# Fitting a nanobody to holo-[acyl-carrier-protein] synthase

How can a binder cover oily side chains when charged ones lie right beside them? This site on holo-[acyl-carrier-protein] synthase from Campylobacterota mixes aliphatic and aromatic residues with arginines, lysines and acids, and burying an unpartnered charge is costly.

The target sequence is: MIGIDIIKISRMGALLERFGSKAMGRFLSKDEIELVKNHKTASGFWAAKEACSKALGVGIGAECGFHDITIFKSSNGAPNIRLSQKIVKEFNVKSISLSITHDGEYAIAVVTIESTAANKI

The starting nanobody is: QLQLVESGGGLVQAGGSMRLSCAASGSGNNNYAGWHRQAPGKQRELVAAIFGLVPLYDDSVKGRFTISRDNTKNTVYLQMNSLKVEDTAVYYCARENGSGFRIYEYWGQGTQVTVSS

Co-folded model of the target and the binder:
Amino acid sequence: MIGIDIIKISRMGALLERFGSKAMGRFLSKDEIELVKNHKTASGFWAAKEACSKALGVGIGAECGFHDITIFKSSNGAPNIRLSQKIVKEFNVKSISLSITHDGEYAIAVVTIESTAANKI
Amino acid sequence: QLQLVESGGGLVQAGGSMRLSCAASGSGNNNYAGWHRQAPGKQRELVAAIFGLVPLYDDSVKGRFTISRDNTKNTVYLQMNSLKVEDTAVYYCARENGSGFRIYEYWGQGTQVTVSS
Repeated sequence: MIGIDIIKISRMGALLERFGSKAMGRFLSKDEIELVKNHKTASGFWAAKEACSKALGVGIGAECGFHDITIFKSSNGAPNIRLSQKIVKEFNVKSISLSITHDGEYAIAVVTIESTAANKI
Repeated sequence: QLQLVESGGGLVQAGGSMRLSCAASGSGNNNYAGWHRQAPGKQRELVAAIFGLVPLYDDSVKGRFTISRDNTKNTVYLQMNSLKVEDTAVYYCARENGSGFRIYEYWGQGTQVTVSS
């Protein structure tokens, strides 16, 4: 399963400057906020969570919320992603991978998810 | 091409309520919608936005205004309660939609909201 999302960095910047740190808390945990160096990083984390929910086939909402998805840095500084146990169990997730890039005025994220296909009769 | 149709404005007494609607025609909704207002002699200001499913409010309207989205109607709403004379303005809907590899911003024509004392 694969999901992709694209976001305008200036849109995220305008929202964060207008509405402050409370806006970040709506889609990031306290630990994730500490990783945010600038509006490009925040945009990348948003795109990553949206891409993840698309890869799950549900979008952000009741089935998968922003706080079910955690972005963290690996020891080499690369962004990485993990899911809550609820999501791992519900979607039979075996592995998840993330790539984030910034190109001009956009942040782009791709998430791949390996899952065990549920038997459907 | 996204086209926006705003409705719901008019005259209301202070303390009253009003709901603005911003219907989009055309393909696809995107992540962002915002309500802006411009009072006479002032610059246009963002008062409420919805980004994905996350509503955001200016402090002057928080607790009184509610932004919401109905994706089945491709419509964004602004419910305005406990209206004050200082809420008098032209209200504009702005929405983003993707086309090719770019994200474009589209604006409605504006609707007048007048709050009388």

Every structure here is computed, and every binding verdict comes from a prediction about the interface, not a measurement. Each design is compared with the template, meaning the best design so far. Residues are numbered sequentially along each chain, without an antibody numbering scheme.

## 1. D58->F

Does D58->F in CDR2 leave predicted binding unchanged? Yes, essentially.

The binder's D58 rests against target R18 and forms a salt bridge with it. Phenylalanine keeps only the packing, while binder L46 and A49 gain contacts with target R18 and F19, respectively. These may offset the lost bridge, or the bridge may be worth little. The template keeps D58.

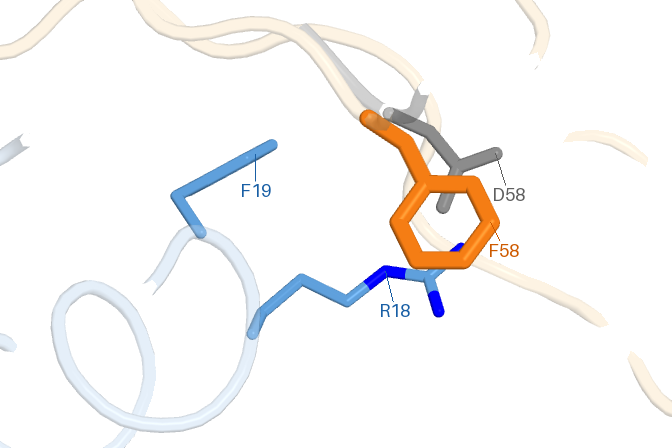
D58->F beside target R18 and F19, with the old side chain gray, the new one orange and the target's residues blue. The close-ups each come from a single predicted structure, whose polar contacts are dashed; the text goes by what most predictions agree on, which may be fewer bonds.

## 2. F51->L

What's the verdict on F51->L in CDR2? Favorable: stronger predicted binding.

Phenylalanine touches target I7, R11, M12, L15 and W46. Leucine keeps just I7, L15 and W46, while binder L46 settles against target R18 and binder A49 against target F19. A smaller hydrophobic residue may let the surrounding surface seat better. This design becomes the template.

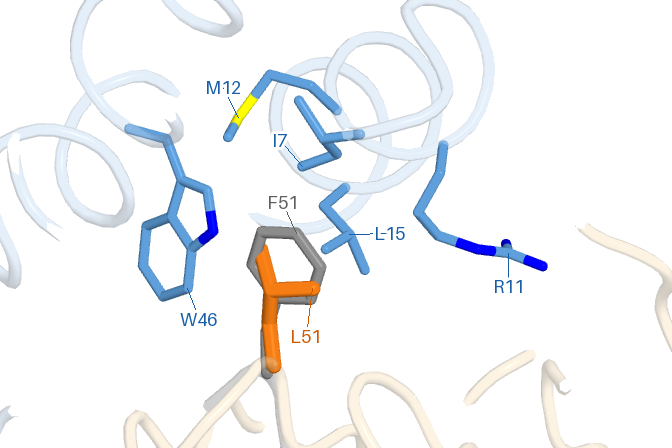
F51->L among target I7, R11, M12, L15 and W46.

## 3. R102->L

Is it true that R102->L in CDR3 would favor binding? No, it is predicted to disfavor binding strongly.

The binder's R102 forms a salt bridge with target E105. Leucine cannot pair with an acid, and the variant has no reliable bound pose, suggesting that this bridge helps anchor the loop. R102 stays.

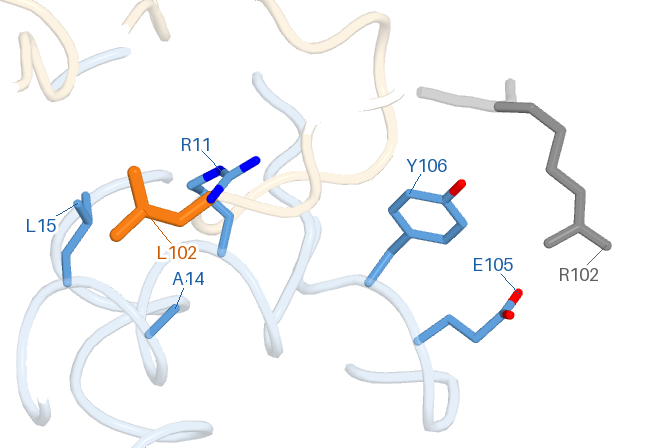
R102->L, laid onto the earlier design's pose, near target R11, A14, L15, E105 and Y106.

## 4. G98->L

After G98->L in CDR3, how well is the nanobody expected to bind? Probably better than before.

Glycine makes no lasting contact, whereas leucine reaches I6 on a target strand. Burying this extra hydrophobic surface plausibly explains the gain. L98 joins L51 in the template.

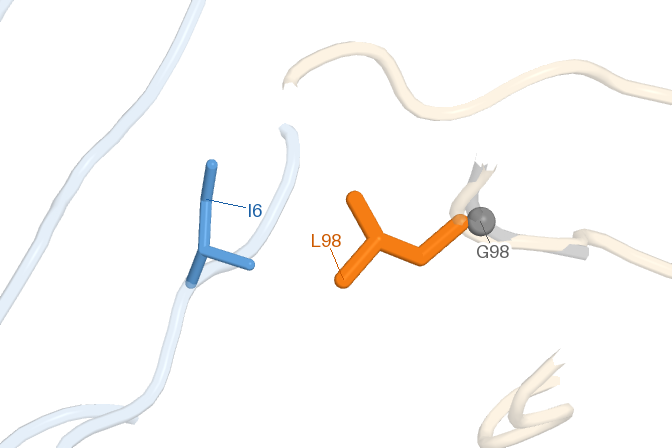
G98->L beside target I6.

## 5. L51->I

Is L51->I a gain, a loss or neutral for binding? A large predicted loss.

Both isomers touch target I7, L15 and W46, and binder L53 even gains packing against target I60, so the contacts don't explain the drop. Isoleucine branches closer to the backbone, which might fit poorly here. The template retains L51.

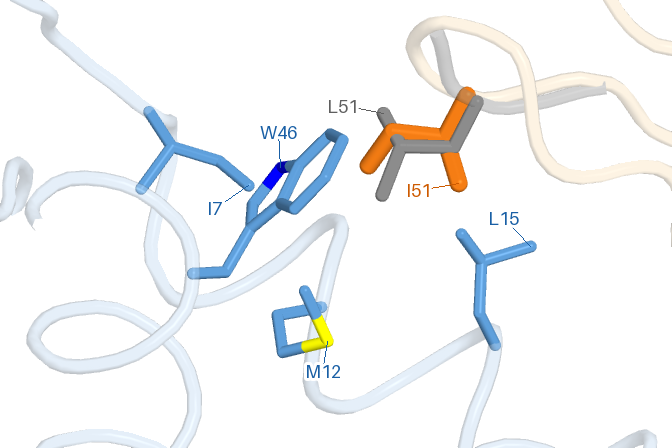
L51->I among target I7, M12, L15 and W46.

## 6. D58->E

Does D58->E damage binding? It doesn't; predicted binding is stable.

The longer acid still lies against target R18 but no longer forms the salt bridge. That pairing therefore seems to contribute little, and D58 remains.

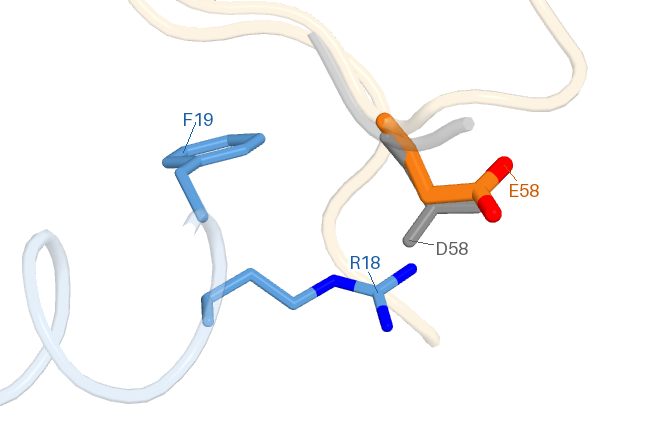
D58->E near target R18 and F19.

## 7. E96->R

Does E96->R in CDR3 leave binding unchanged? No, predicted binding falls sharply.

The binder's E96 lies against target R11 and forms a salt bridge with it. With arginine there, the nanobody cannot be placed with confidence, probably because attraction turns into repulsion. E96 is kept.

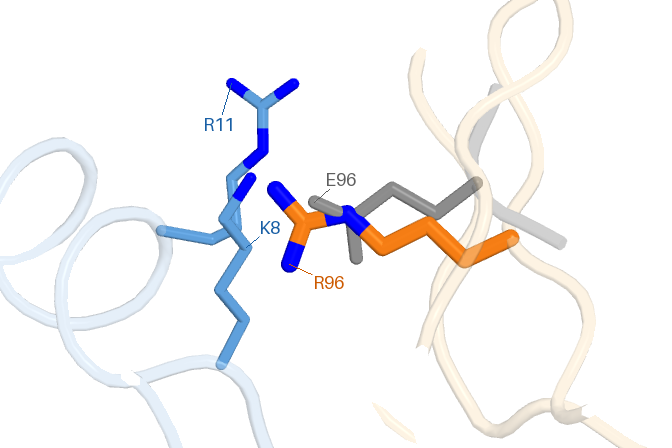
E96->R near target K8 and R11.

## 8. E96->Y

What's the verdict on E96->Y? Unfavorable: much weaker predicted binding.

Tyrosine could in principle stack against target R11, but it cannot replace the salt bridge, and again no dependable pose emerges. Since a neutral residue also fails, the negative charge itself appears to matter. The template is unchanged.

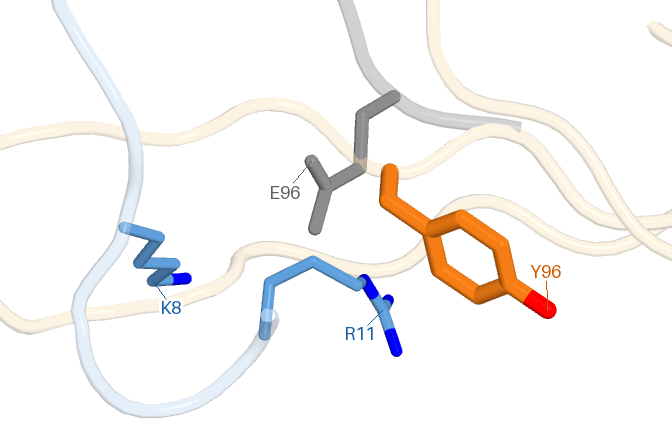
E96->Y, overlaid on the earlier design's pose, near target K8 and R11.

## 9. D58->A

Is it true that D58->A would favor binding? No, predicted binding is about the same.

Alanine gives up the bridge to target R18 and only grazes R18 and F19. With phenylalanine and glutamate also tolerated, this position seems to bear little load: a salt bridge in a model need not be an important one. D58 stays.

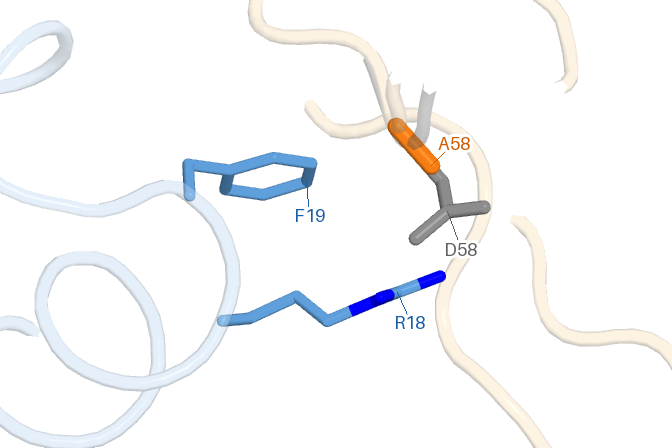
D58->A beside target R18 and F19.

## 10. V54->L

After V54->L in CDR2, how well is the nanobody expected to bind? Probably about as well as before.

Valine contacts target R26, W46 and F66, while leucine keeps R26 and W46 only. The packing they share may be enough. V54 is retained.

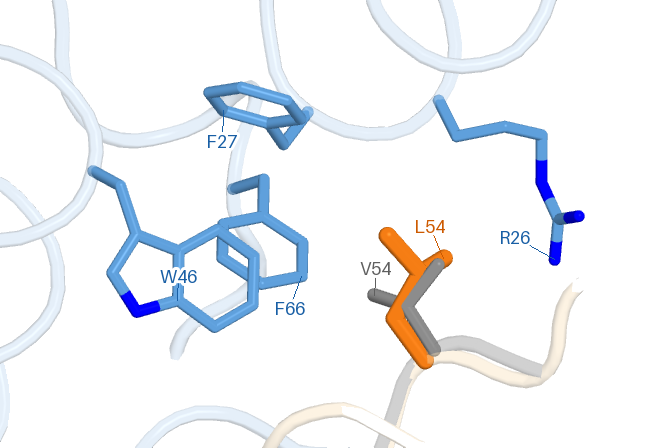
V54->L among target R26, F27, W46 and F66.

## 11. L56->F

Does L56->F in CDR2 count as a gain, a loss or neutral? Neutral, by prediction.

The ring covers target L15, F19 and A23, just as leucine does, and binder P55 adds packing against target R26. This helical patch apparently accepts the extra bulk without rewarding it, so L56 stays.

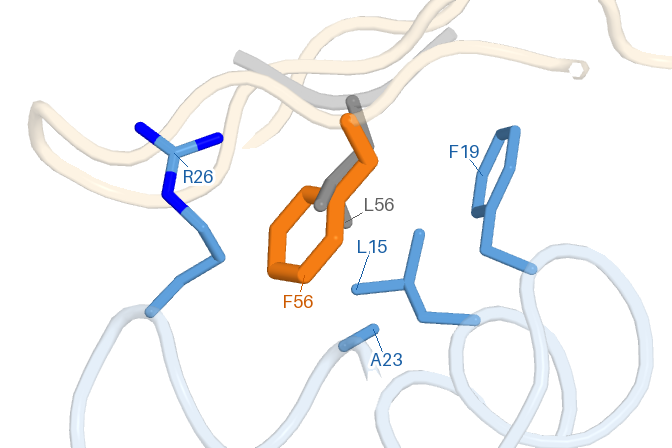
L56->F near target L15, F19, A23 and R26.

## 12. L53->V

Does L53->V in CDR2 damage binding? It doesn't; predicted binding improves.

In the template, L53 only brushes the target loop at I60 and G61. Valine, though shorter, sits against I60, perhaps because its compact shape fits closer to that loop. V53 enters the template alongside L51 and L98.

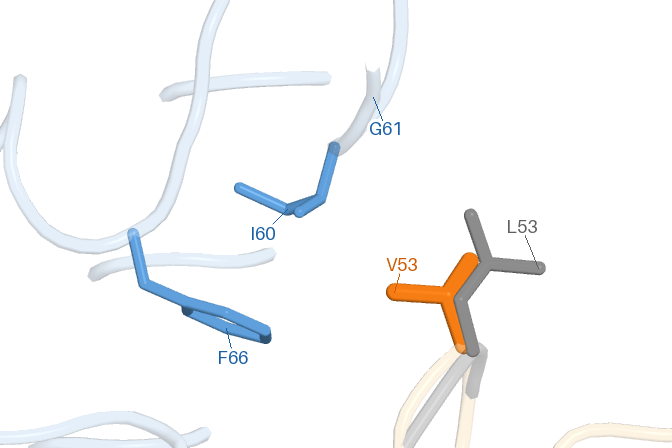
L53->V near target I60, G61 and F66.

## 13. L56->I

Does L56->I leave binding unchanged? No, predicted binding goes down.

Isoleucine keeps target F19 and A23 but loses L15, and binder A49 loses its contact with target F19. Leucine and phenylalanine both branch farther from the backbone, which may help them span this patch. The template keeps L56.

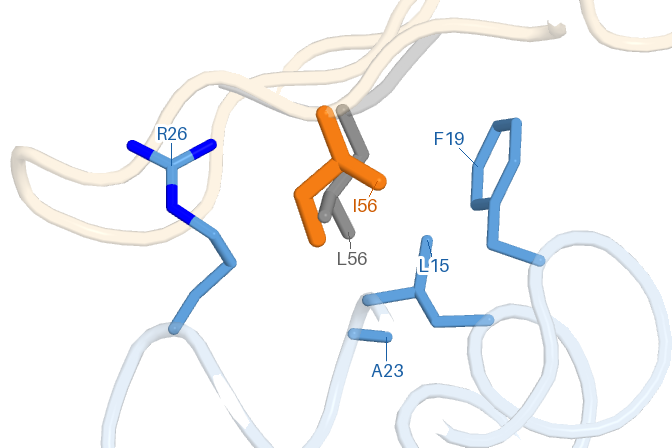
L56->I beside target L15, F19, A23 and R26.

## 14. Y32->V

What's the verdict on Y32->V in CDR1? Unfavorable: far weaker predicted binding.

Tyrosine lies across target R11 and L15, whereas valine reaches only R11. A new contact between binder I103 and target K8 does not make up the difference. The ring's reach along the helix seems important, and Y32 stays.

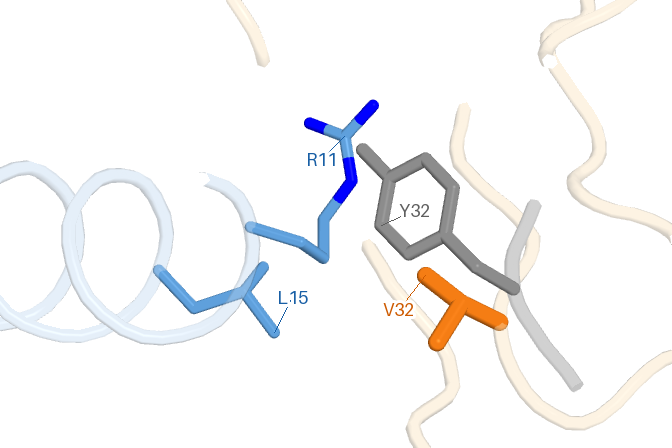
Y32->V beside target R11 and L15.

## 15. S99->I

Is it true that S99->I in CDR3 would favor binding? No, predicted binding is essentially unaffected.

Neither residue touches the target consistently. Unlike its neighbor L98, this isoleucine apparently finds no target surface to bury. S99 remains.

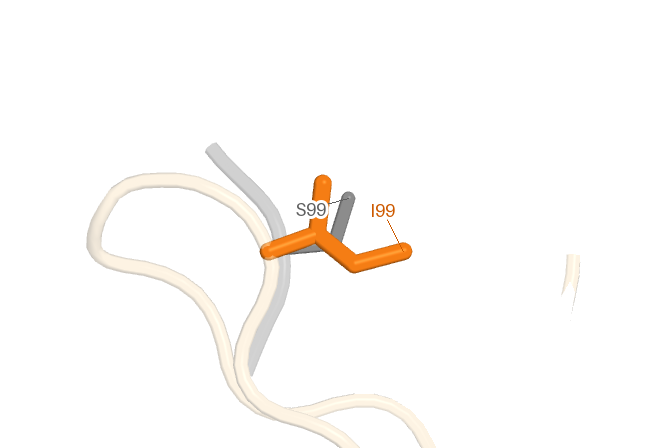
S99->I, with no target residue close enough to be drawn.

## 16. L51->D

After L51->D, how well is the nanobody expected to bind? Probably far less well than before.

Leucine nestles among target I7, L15 and W46, while the aspartate variant yields no trustworthy pose. The likely cause is the cost of stripping water from a charge in hydrophobic surroundings. L51 is kept.

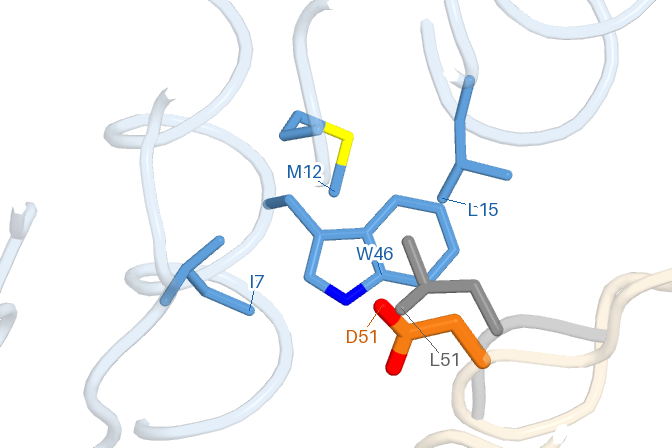
L51->D among target I7, M12, L15 and W46.

## 17. N31->D

Is N31->D in CDR1 a gain, a loss or neutral? The prediction is neutral.

Asparagine hardly reaches target D5, and aspartate puts a like charge near it. Water may screen the repulsion at this edge of the interface. The template keeps N31.

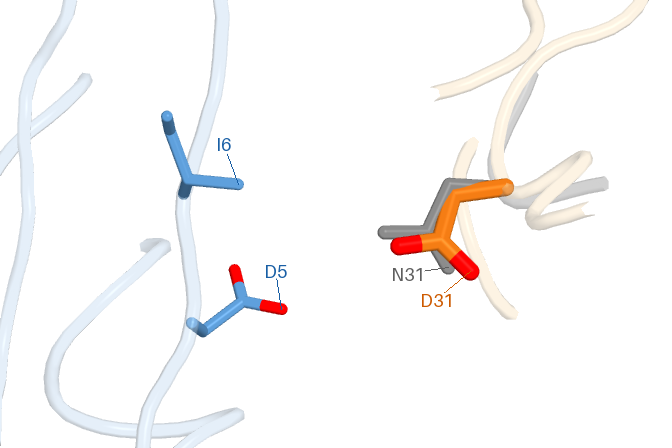
N31->D near target D5 and I6.

## What this target wants

The best design carries F51->L, L53->V and G98->L. Its interface is modelled with confidence, and its predicted binding is far better than that of the starting nanobody.

Its sequence is: QLQLVESGGGLVQAGGSMRLSCAASGSGNNNYAGWHRQAPGKQRELVAAILGVVPLYDDSVKGRFTISRDNTKNTVYLQMNSLKVEDTAVYYCARENLSGFRIYEYWGQGTQVTVSS

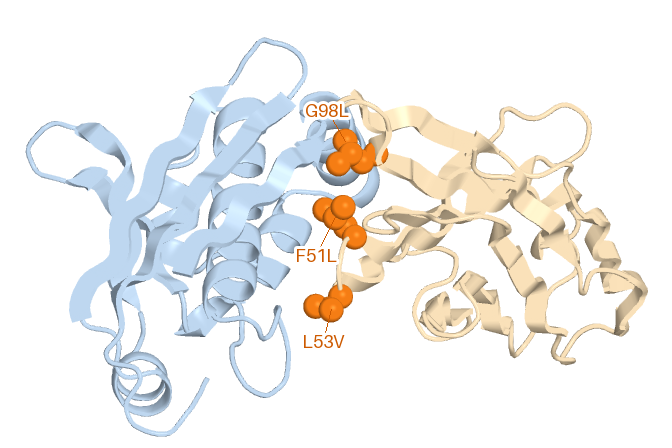
The whole final complex, with the target pale blue, the binder pale orange and the side chains that differ from the start as orange spheres.

The predictions favor hydrophobic side chains of particular shapes. Leucine at binder position 51 suits target I7, L15 and W46, valine at 53 suits target I60, and leucine at 98 reaches target I6. The helical surface around target L15 is well served by tyrosine at binder position 32 and leucine or phenylalanine at 56. Position 54 accepts valine or leucine.

They also favor complementary charges in CDR3: an acid at binder position 96 facing target R11, and arginine at 102 facing target E105. Binder positions 31, 58 and 99 tolerate the mutations tried, without benefit.

To preserve predicted binding, avoid removing those CDR3 charges, placing an acid at 51 or shrinking Y32 to valine. Avoid treating isoleucine as interchangeable with leucine at 51 or 56, where shape appears to matter as well as hydrophobicity.